# Minibinder variants against Tmel_0542

The target is the nucleoid-associated protein Tmel_0542 from Thermosipho melanesiensis.

Target sequence: MKKLKSFGGKNLGGKSMNQLQKLQEEMQKKLQEVEEGFSNVEVDVSVGGGAIKIFATADRKVKDIEIDEDLLEDTETLNDLLIAGINELMEKIEKIREEEMAKITQNFLPF

Starting binder: SNLSPSASAVVRLARRLWAIIGEKVVRQYREEHPGEDLEEEVEEIRAFARKNAANTVARLERILS

Computed backbone of the complex, before any changes:
């Protein structure tokens, strides 16, 4: 609020703030680009020895589920395997999203 | 927080990143103004870097939650 010890003529909206603003804009743009790209990152899981396969993308959208016909006669096993498959899928997607965001953040380090 | 340990590590990395960048900008500013009393201006640079860190963290927390 109140500007103490300021001696007019110093322009903090100049070079230093422009550097920080530019890097912030680049960081936000890159994070947005990678987040938008998650819809192109395919993720799948297989449970029950291949009896259920779930296909999704890293933006957390399920695209397809394949179920072995033999499971349609055993709804308790079907439910159990779906729960296991969905939980595994959610963990796999979470890991992919975390890894991609870590890469972006690390790439902004000056090394 | 609702973040996994791995996601929390990414958030901490982002905070460290902006602290590192802020201190590099402070160093450059001091080199450009030798012999000057820059205390207020240095604090304004650091405050701006902290604001950038908060914005980056908020976005990462939304993406990774």
């Amino acid at each position: 609020m109140k500007k103490l010890k300021s001696f007019g003529g110093k322009n903090l909206g100049g070079k230093s703030m422009n550097q920080l603003q530019k890097l912030q804009e680049e960081m936000q743009k890159k994070l947005q680009e990678v987040e938008e790209g998650f819809s192109n990152v395919e993720v799948d899981v297989s449970v029950g020895g291949g009896a259920i396969k779930i296909f999704a993308t890293a933006d957390r959208k399920v695209k397809d589920i394949e179920i072995d016909e033999d499971l349609l006669e055993d709804t308790e096993t079907l439910n159990d395997l779906l729960i296991a498959g969905i939980n595994e899928l959610m963990e796999k997607i979470e890991k992919i999203r975390e890894e991609e965001m870590a890469k972006i953040t690390q790439n902004f380090l000056p090394f | 927080s609702n973040l996994s340990p791995s996601a929390s590590a990414v958030v901490r990395l982002a905070r460290r990143l902006w602290a590192i960048i802020g201190e590099k900008v402070v160093r450059q500013y001091r080199e450009e103004h030798p012999g000057e009393d820059l205390e207020e201006e240095v604090e304004e640079i650091r405050a701006f870097a902290r604001k950038n860190a908060a914005n980056t963290v908020a976005r990462l927390e939304r993406i990774l939650s």

All structures and binding outcomes here are computed predictions, not measurements.

## Step 1: V10W, Y29M, N52S

On binder helix 1, Val10 rests against target Met101 and Ala102, and Tyr29 against target Leu12. On helix 2, Asn52 hydrogen-bonds to the backbone of target Leu20.

With these swaps the modelled interaction gets weaker, so the starting design remains the incumbent. Trp10 adds target Thr105, but binder Ser4 and Ala7 lose target Glu98. Met29 shifts to target Ser16, and Ser52 lacks the backbone bond. The bulky tryptophan may displace the start of helix 1, though any of the swaps could be responsible.

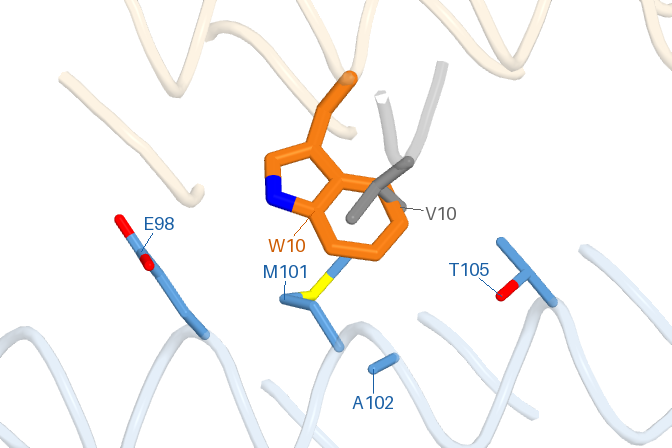
V10W, with the old side chain gray, the new one orange, and target Glu98, Met101, Ala102 and Thr105 blue. Each close-up shows one of several predicted models, with close polar atoms joined by dashes; only those that persist from model to model count as bonds in the text.

## Step 2: K24P, L38V

Binder Lys24 in helix 1 grazes target Pro110, while the binder's loop residue Leu38 has no lasting contact.

The variant ranks about level and is set aside. Pro24 has no stable partner and Val38 only brushes target Lys2, so little seems to be at stake.

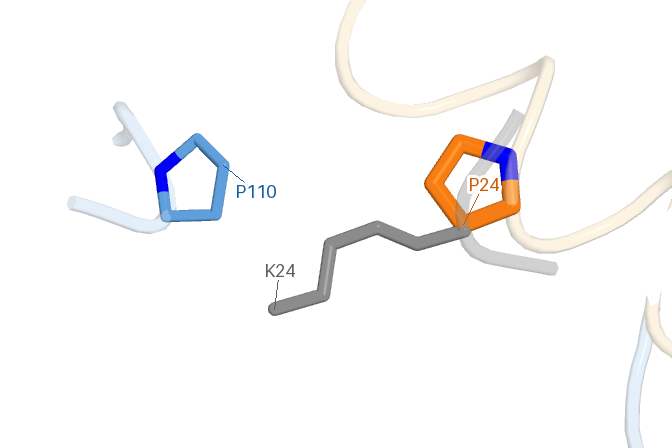
K24P beside target Pro110.

## Step 3: Y29L, N55K

Binder Tyr29 lies against target Leu12, and Asn55 in helix 2 just reaches target Gln24 and Gln28.

Predicted affinity is higher, and this becomes the incumbent. Lys55 lies along both glutamines. Leu29 only skims target Leu12, which binder Leu38 now meets. The smaller residue at 29 may let that target loop settle, or lysine's reach may help; the two effects are not separated.

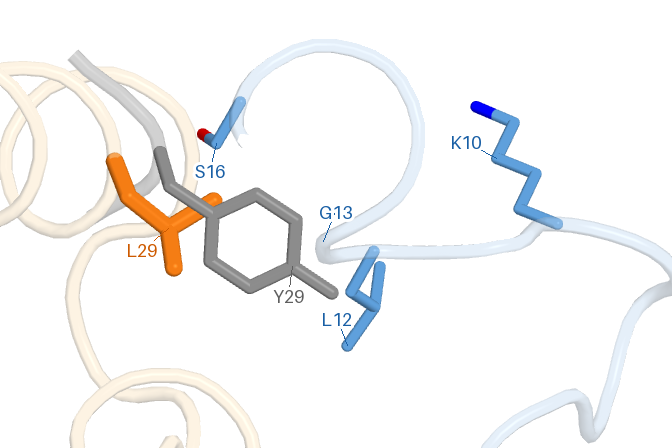
Y29L near target Lys10, Leu12, Gly13 and Ser16.

## Step 4: L13M, H33Y

Leu13 in binder helix 1 touches target Thr105 and Gln106, and His33 in the binder's loop touches target Leu12.

The pair ranks slightly better and is carried forward. Tyr33 keeps the same partner, Met13 has no consistent one, and binder Arg62 forms a salt bridge with target Glu35. These contacts do not clearly explain the small gain.

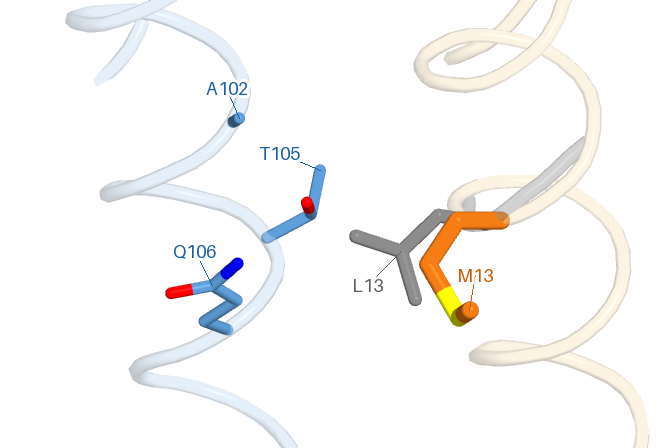
L13M with target Ala102, Thr105 and Gln106.

## Step 5: S4N, K55S, L60M

Ser4, in the binder's opening loop, hydrogen-bonds to target Glu94 and Glu98. In helix 2, Lys55 now only grazes target Gln24 and Gln28, and Leu60 meets target Met101.

Computed binding holds steady, and the incumbent stays. Asn4 keeps its predecessor's bonds, Ser55 hydrogen-bonds to both glutamines, and Met60 adds target Leu31. Each keeps its site polar or hydrophobic as before, which may explain the tolerance.

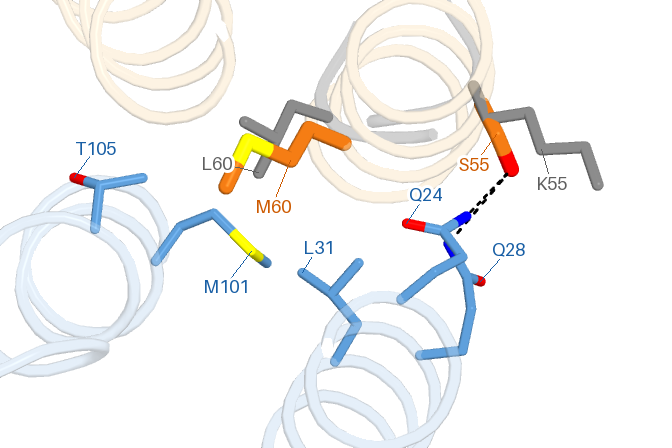
L60M and K55S among target Gln24, Gln28, Leu31 and Met101.

## Step 6: D37W, L60F

The binder's loop residue Asp37 brushes target Lys3, while Leu60 sits against target Met101.

Predicted affinity is much the same, so neither swap is kept. Trp37 finds no lasting partner. Phe60 extends to target Leu31 and Thr105, but binder Trp18 trades target Leu23 for Met27, suggesting that the packing merely rearranges.

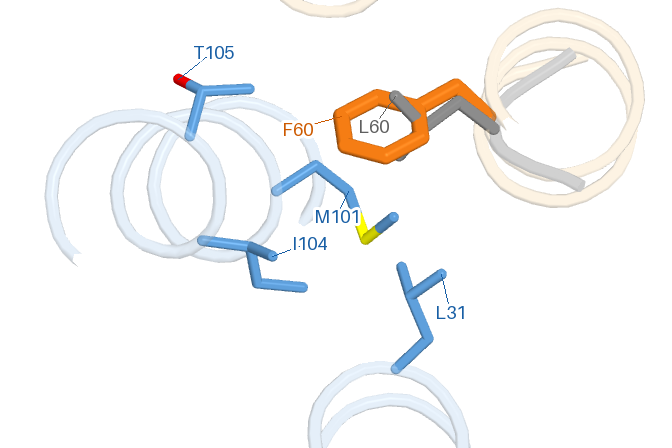
L60F with target Leu31, Met101, Ile104 and Thr105.

## Step 7: S6G, Y33H, F48Q

Ser6, early in binder helix 1, hydrogen-bonds to target Glu98, and Tyr33 touches target Leu12. Phe48 in helix 2 covers target Met17, Leu20 and Gln21.

This is a better predicted binder and takes over as incumbent. Gly6 gives up the bond, the restored His33 still meets target Leu12, and Gln48 retains target Met17 and Leu20. Binder Trp18 gains target Met27, and binder Ile21 gains target Phe108 and Leu109. This added hydrophobic packing may be the cause, but no single swap can be credited.

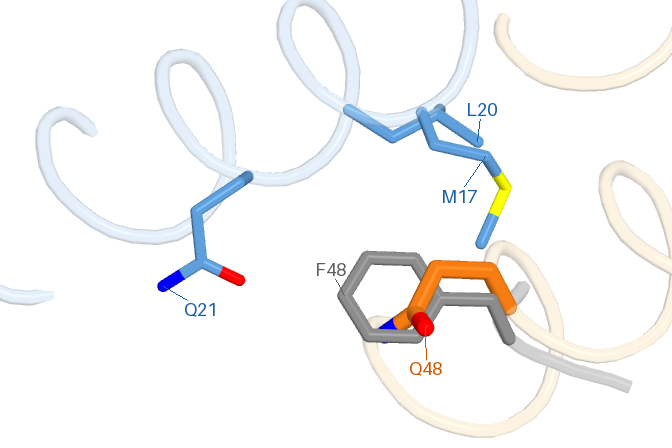
F48Q beside target Met17, Leu20 and Gln21.

## Step 8: R46E, K55N, R62K

In binder helix 2, Lys55 lies along target Gln24 and Gln28, while Arg46 and Arg62 have no persistent partners.

The ranking hardly moves, and the incumbent stands. Asn55 hydrogen-bonds to both glutamines, apparently an even exchange, and Glu46 and Lys62 stay unengaged.

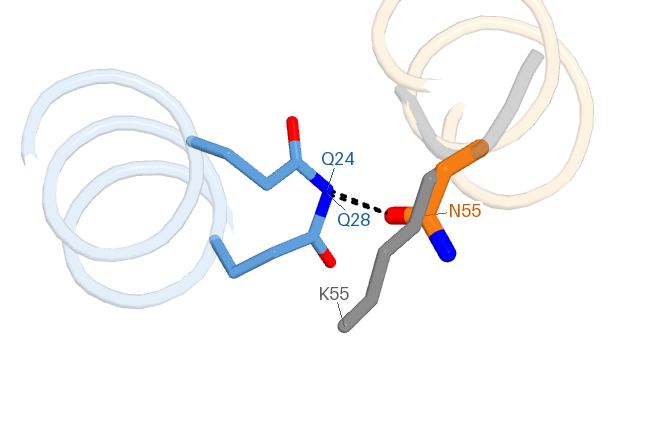
K55N with target Gln24 and Gln28.

## Step 9: S8R, L29P, K55N

Ser8 in binder helix 1 makes no regular contact. Leu29 skims target Leu12, Gly13 and Ser16, and Lys55 meets target Gln24 and Gln28.

The modelled interaction is about as strong, and the swaps are dropped. Arg8 stays free, while Pro29 and Asn55 touch only lightly. Proline usually disrupts helices, but may be tolerated this late in helix 1.

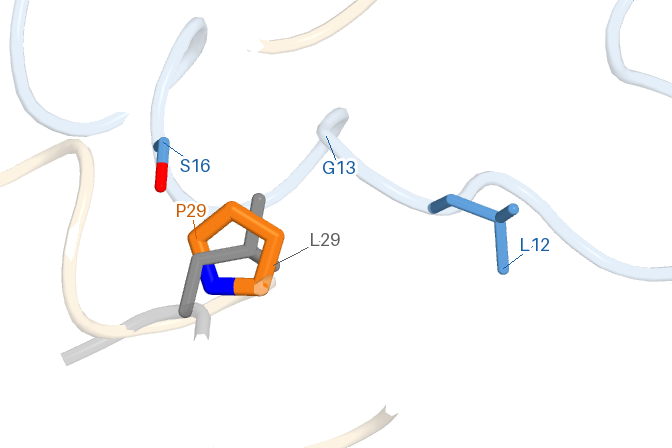
L29P near target Leu12, Gly13 and Ser16.

## Step 10: L17I, R59L, I63H

Leu17 in binder helix 1 contacts target Phe108 and Leu109. In helix 2, Arg59 hydrogen-bonds to target Gln28 and lies across Leu31 and Gln32, while binder Ile63 rests on target Glu35 and Met101.

Computed binding is essentially unchanged, leaving the incumbent in place. Ile17 adds target Thr105 and Gln106, His63 hydrogen-bonds to target Glu35, and Leu59 touches only target Gln28, without the bond. Gains and losses may cancel.

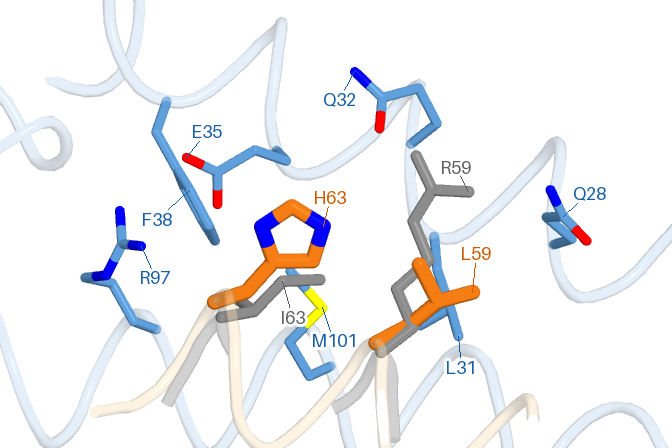
I63H and R59L among target Gln28, Leu31, Gln32, Glu35, Arg97 and Met101.

## Step 11: A7R, A14Q

In binder helix 1, Ala7 sits against target Glu98 and bonds to it through the backbone, while Ala14 just reaches target Thr105.

The variant ranks alongside the incumbent and is not kept. Arg7 retains only the backbone bond. Gln14 touches target Met27 and hydrogen-bonds to target Thr105, a gain perhaps offset by the cost of burying a polar group.

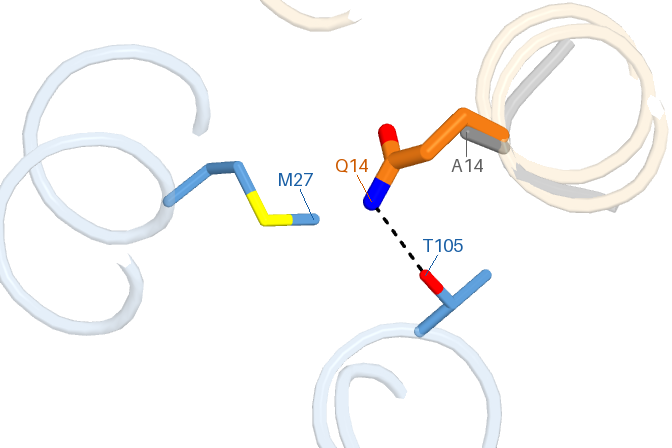
A14Q with target Met27 and Thr105.

## Step 12: D37Q, K55M

Binder Asp37 has no stable partner, and Lys55 contacts target Gln24 and Gln28.

Predicted affinity stays level, and the incumbent remains. Gln37 brushes target Ser6 and Met55 keeps only target Gln24, suggesting that neither charge is essential.

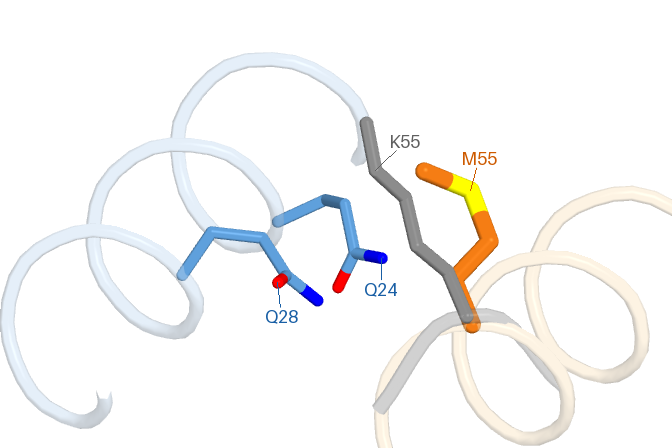
K55M beside target Gln24 and Gln28.

## Step 13: V10K, R59M

Binder Val10 rests on target Met101 and Ala102, and Arg59 engages target Gln28, Leu31 and Gln32.

Computed binding goes down, and both swaps are discarded. Lys10 loses target Met101, Met59 keeps its neighbours but not its hydrogen bond, and binder Ile21 leaves target Phe108 and Leu109. The same bond vanishes in step 10 without net cost, so a long, charged residue at hydrophobic position 10 is the likelier cause.

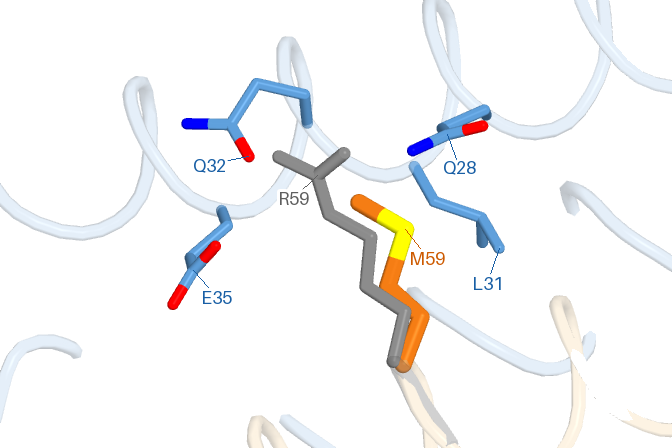
R59M with target Gln28, Leu31, Gln32 and Glu35.

## Step 14: M13G, K55N

In the incumbent, Met13 touches target Thr105, and Lys55 touches target Gln24 and Gln28.

The result is a comparable predicted binder and is not adopted. Gly13 and Asn55 only graze those partners, so both side-chain contacts appear dispensable.

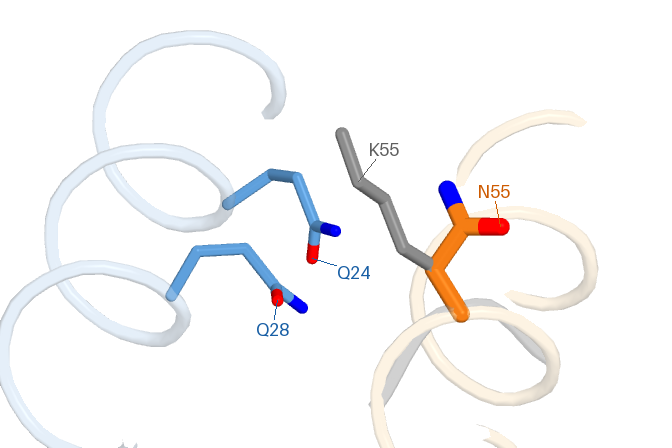
K55N near target Gln24 and Gln28.

## Step 15: V10M, L17F, E41Y

Binder Val10 meets target Met101 and Ala102, and Leu17 meets target Phe108 and Leu109. Glu41 in helix 2 forms a salt bridge with target Lys5 and touches target Leu12 and Gly13.

The variant ranks worse, so the incumbent holds. Met10 adds target Glu98 and Thr105, and Phe17 adds target Leu23, Met27 and Phe111. Tyr41 exchanges the salt bridge for bonds to the backbone of target Phe7 and Gly8. Meanwhile binder Ala7 loses target Glu98, and binder Trp18 loses target Met27. The larger side chains may crowd out their neighbours, though none is tested alone.

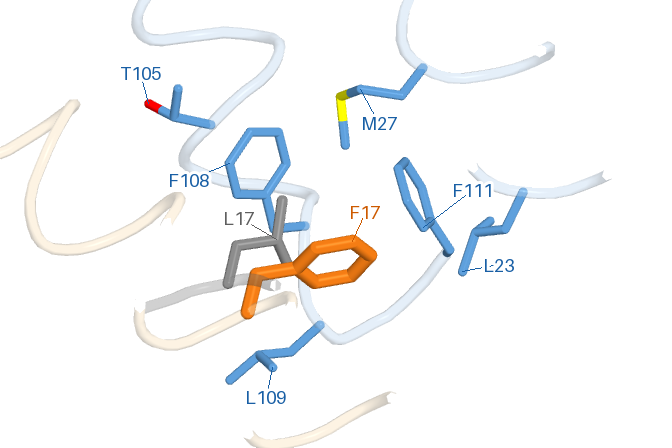
L17F among target Leu23, Met27, Phe108, Leu109 and Phe111.

## Combined swaps: S6G, L13M, Y29L, F48Q, N55K

The step 7 design is the best overall. It ranks far better than the start, and its interface is predicted with confidence.

Final binder: SNLSPGASAVVRMARRLWAIIGEKVVRQLREEHPGEDLEEEVEEIRAQARKNAAKTVARLERILS

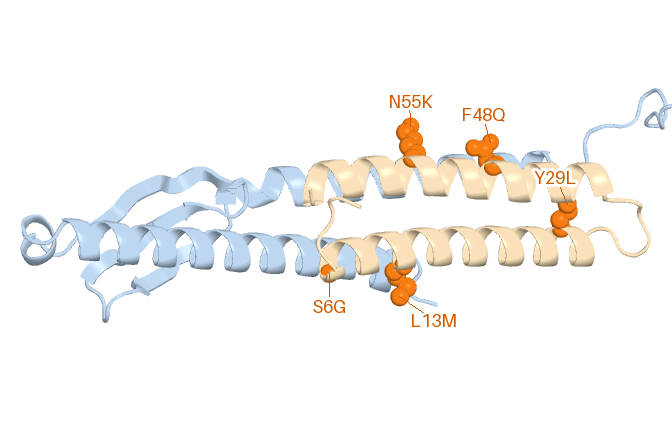
The final complex, with the target pale blue, the binder pale orange, and side chains that differ from the start as orange spheres.

## What this target wants from a binder

The predictions favor a hydrophobic face laid across the target's helices. Binder Val10, Leu60, Ile63 and Leu64 gather around target Met101. Binder Leu17 and Ile21 cover target Phe108 and Leu109, and binder Trp18 meets target Leu23 and Met27. Polar contacts border this face: binder Ser4 and Asn52 hydrogen-bond to target Glu98 and the Leu20 backbone, while binder Glu32 pairs with target Lys15, and binder Glu40 and Glu41 with target Lys5.

The favored designs carry leucine at binder position 29 and glutamine at 48 in place of aromatics, although each arrives with other swaps. Positions 13, 37 and 55 tolerate varied side chains, and 60 accepts larger hydrophobic ones without predicted benefit.

The clearest thing to avoid is a large or charged residue in place of binder Val10. Every poorer predicted binder has one, though never as its only swap. Extra contacts alone do not reliably raise predicted affinity, especially when they displace existing packing.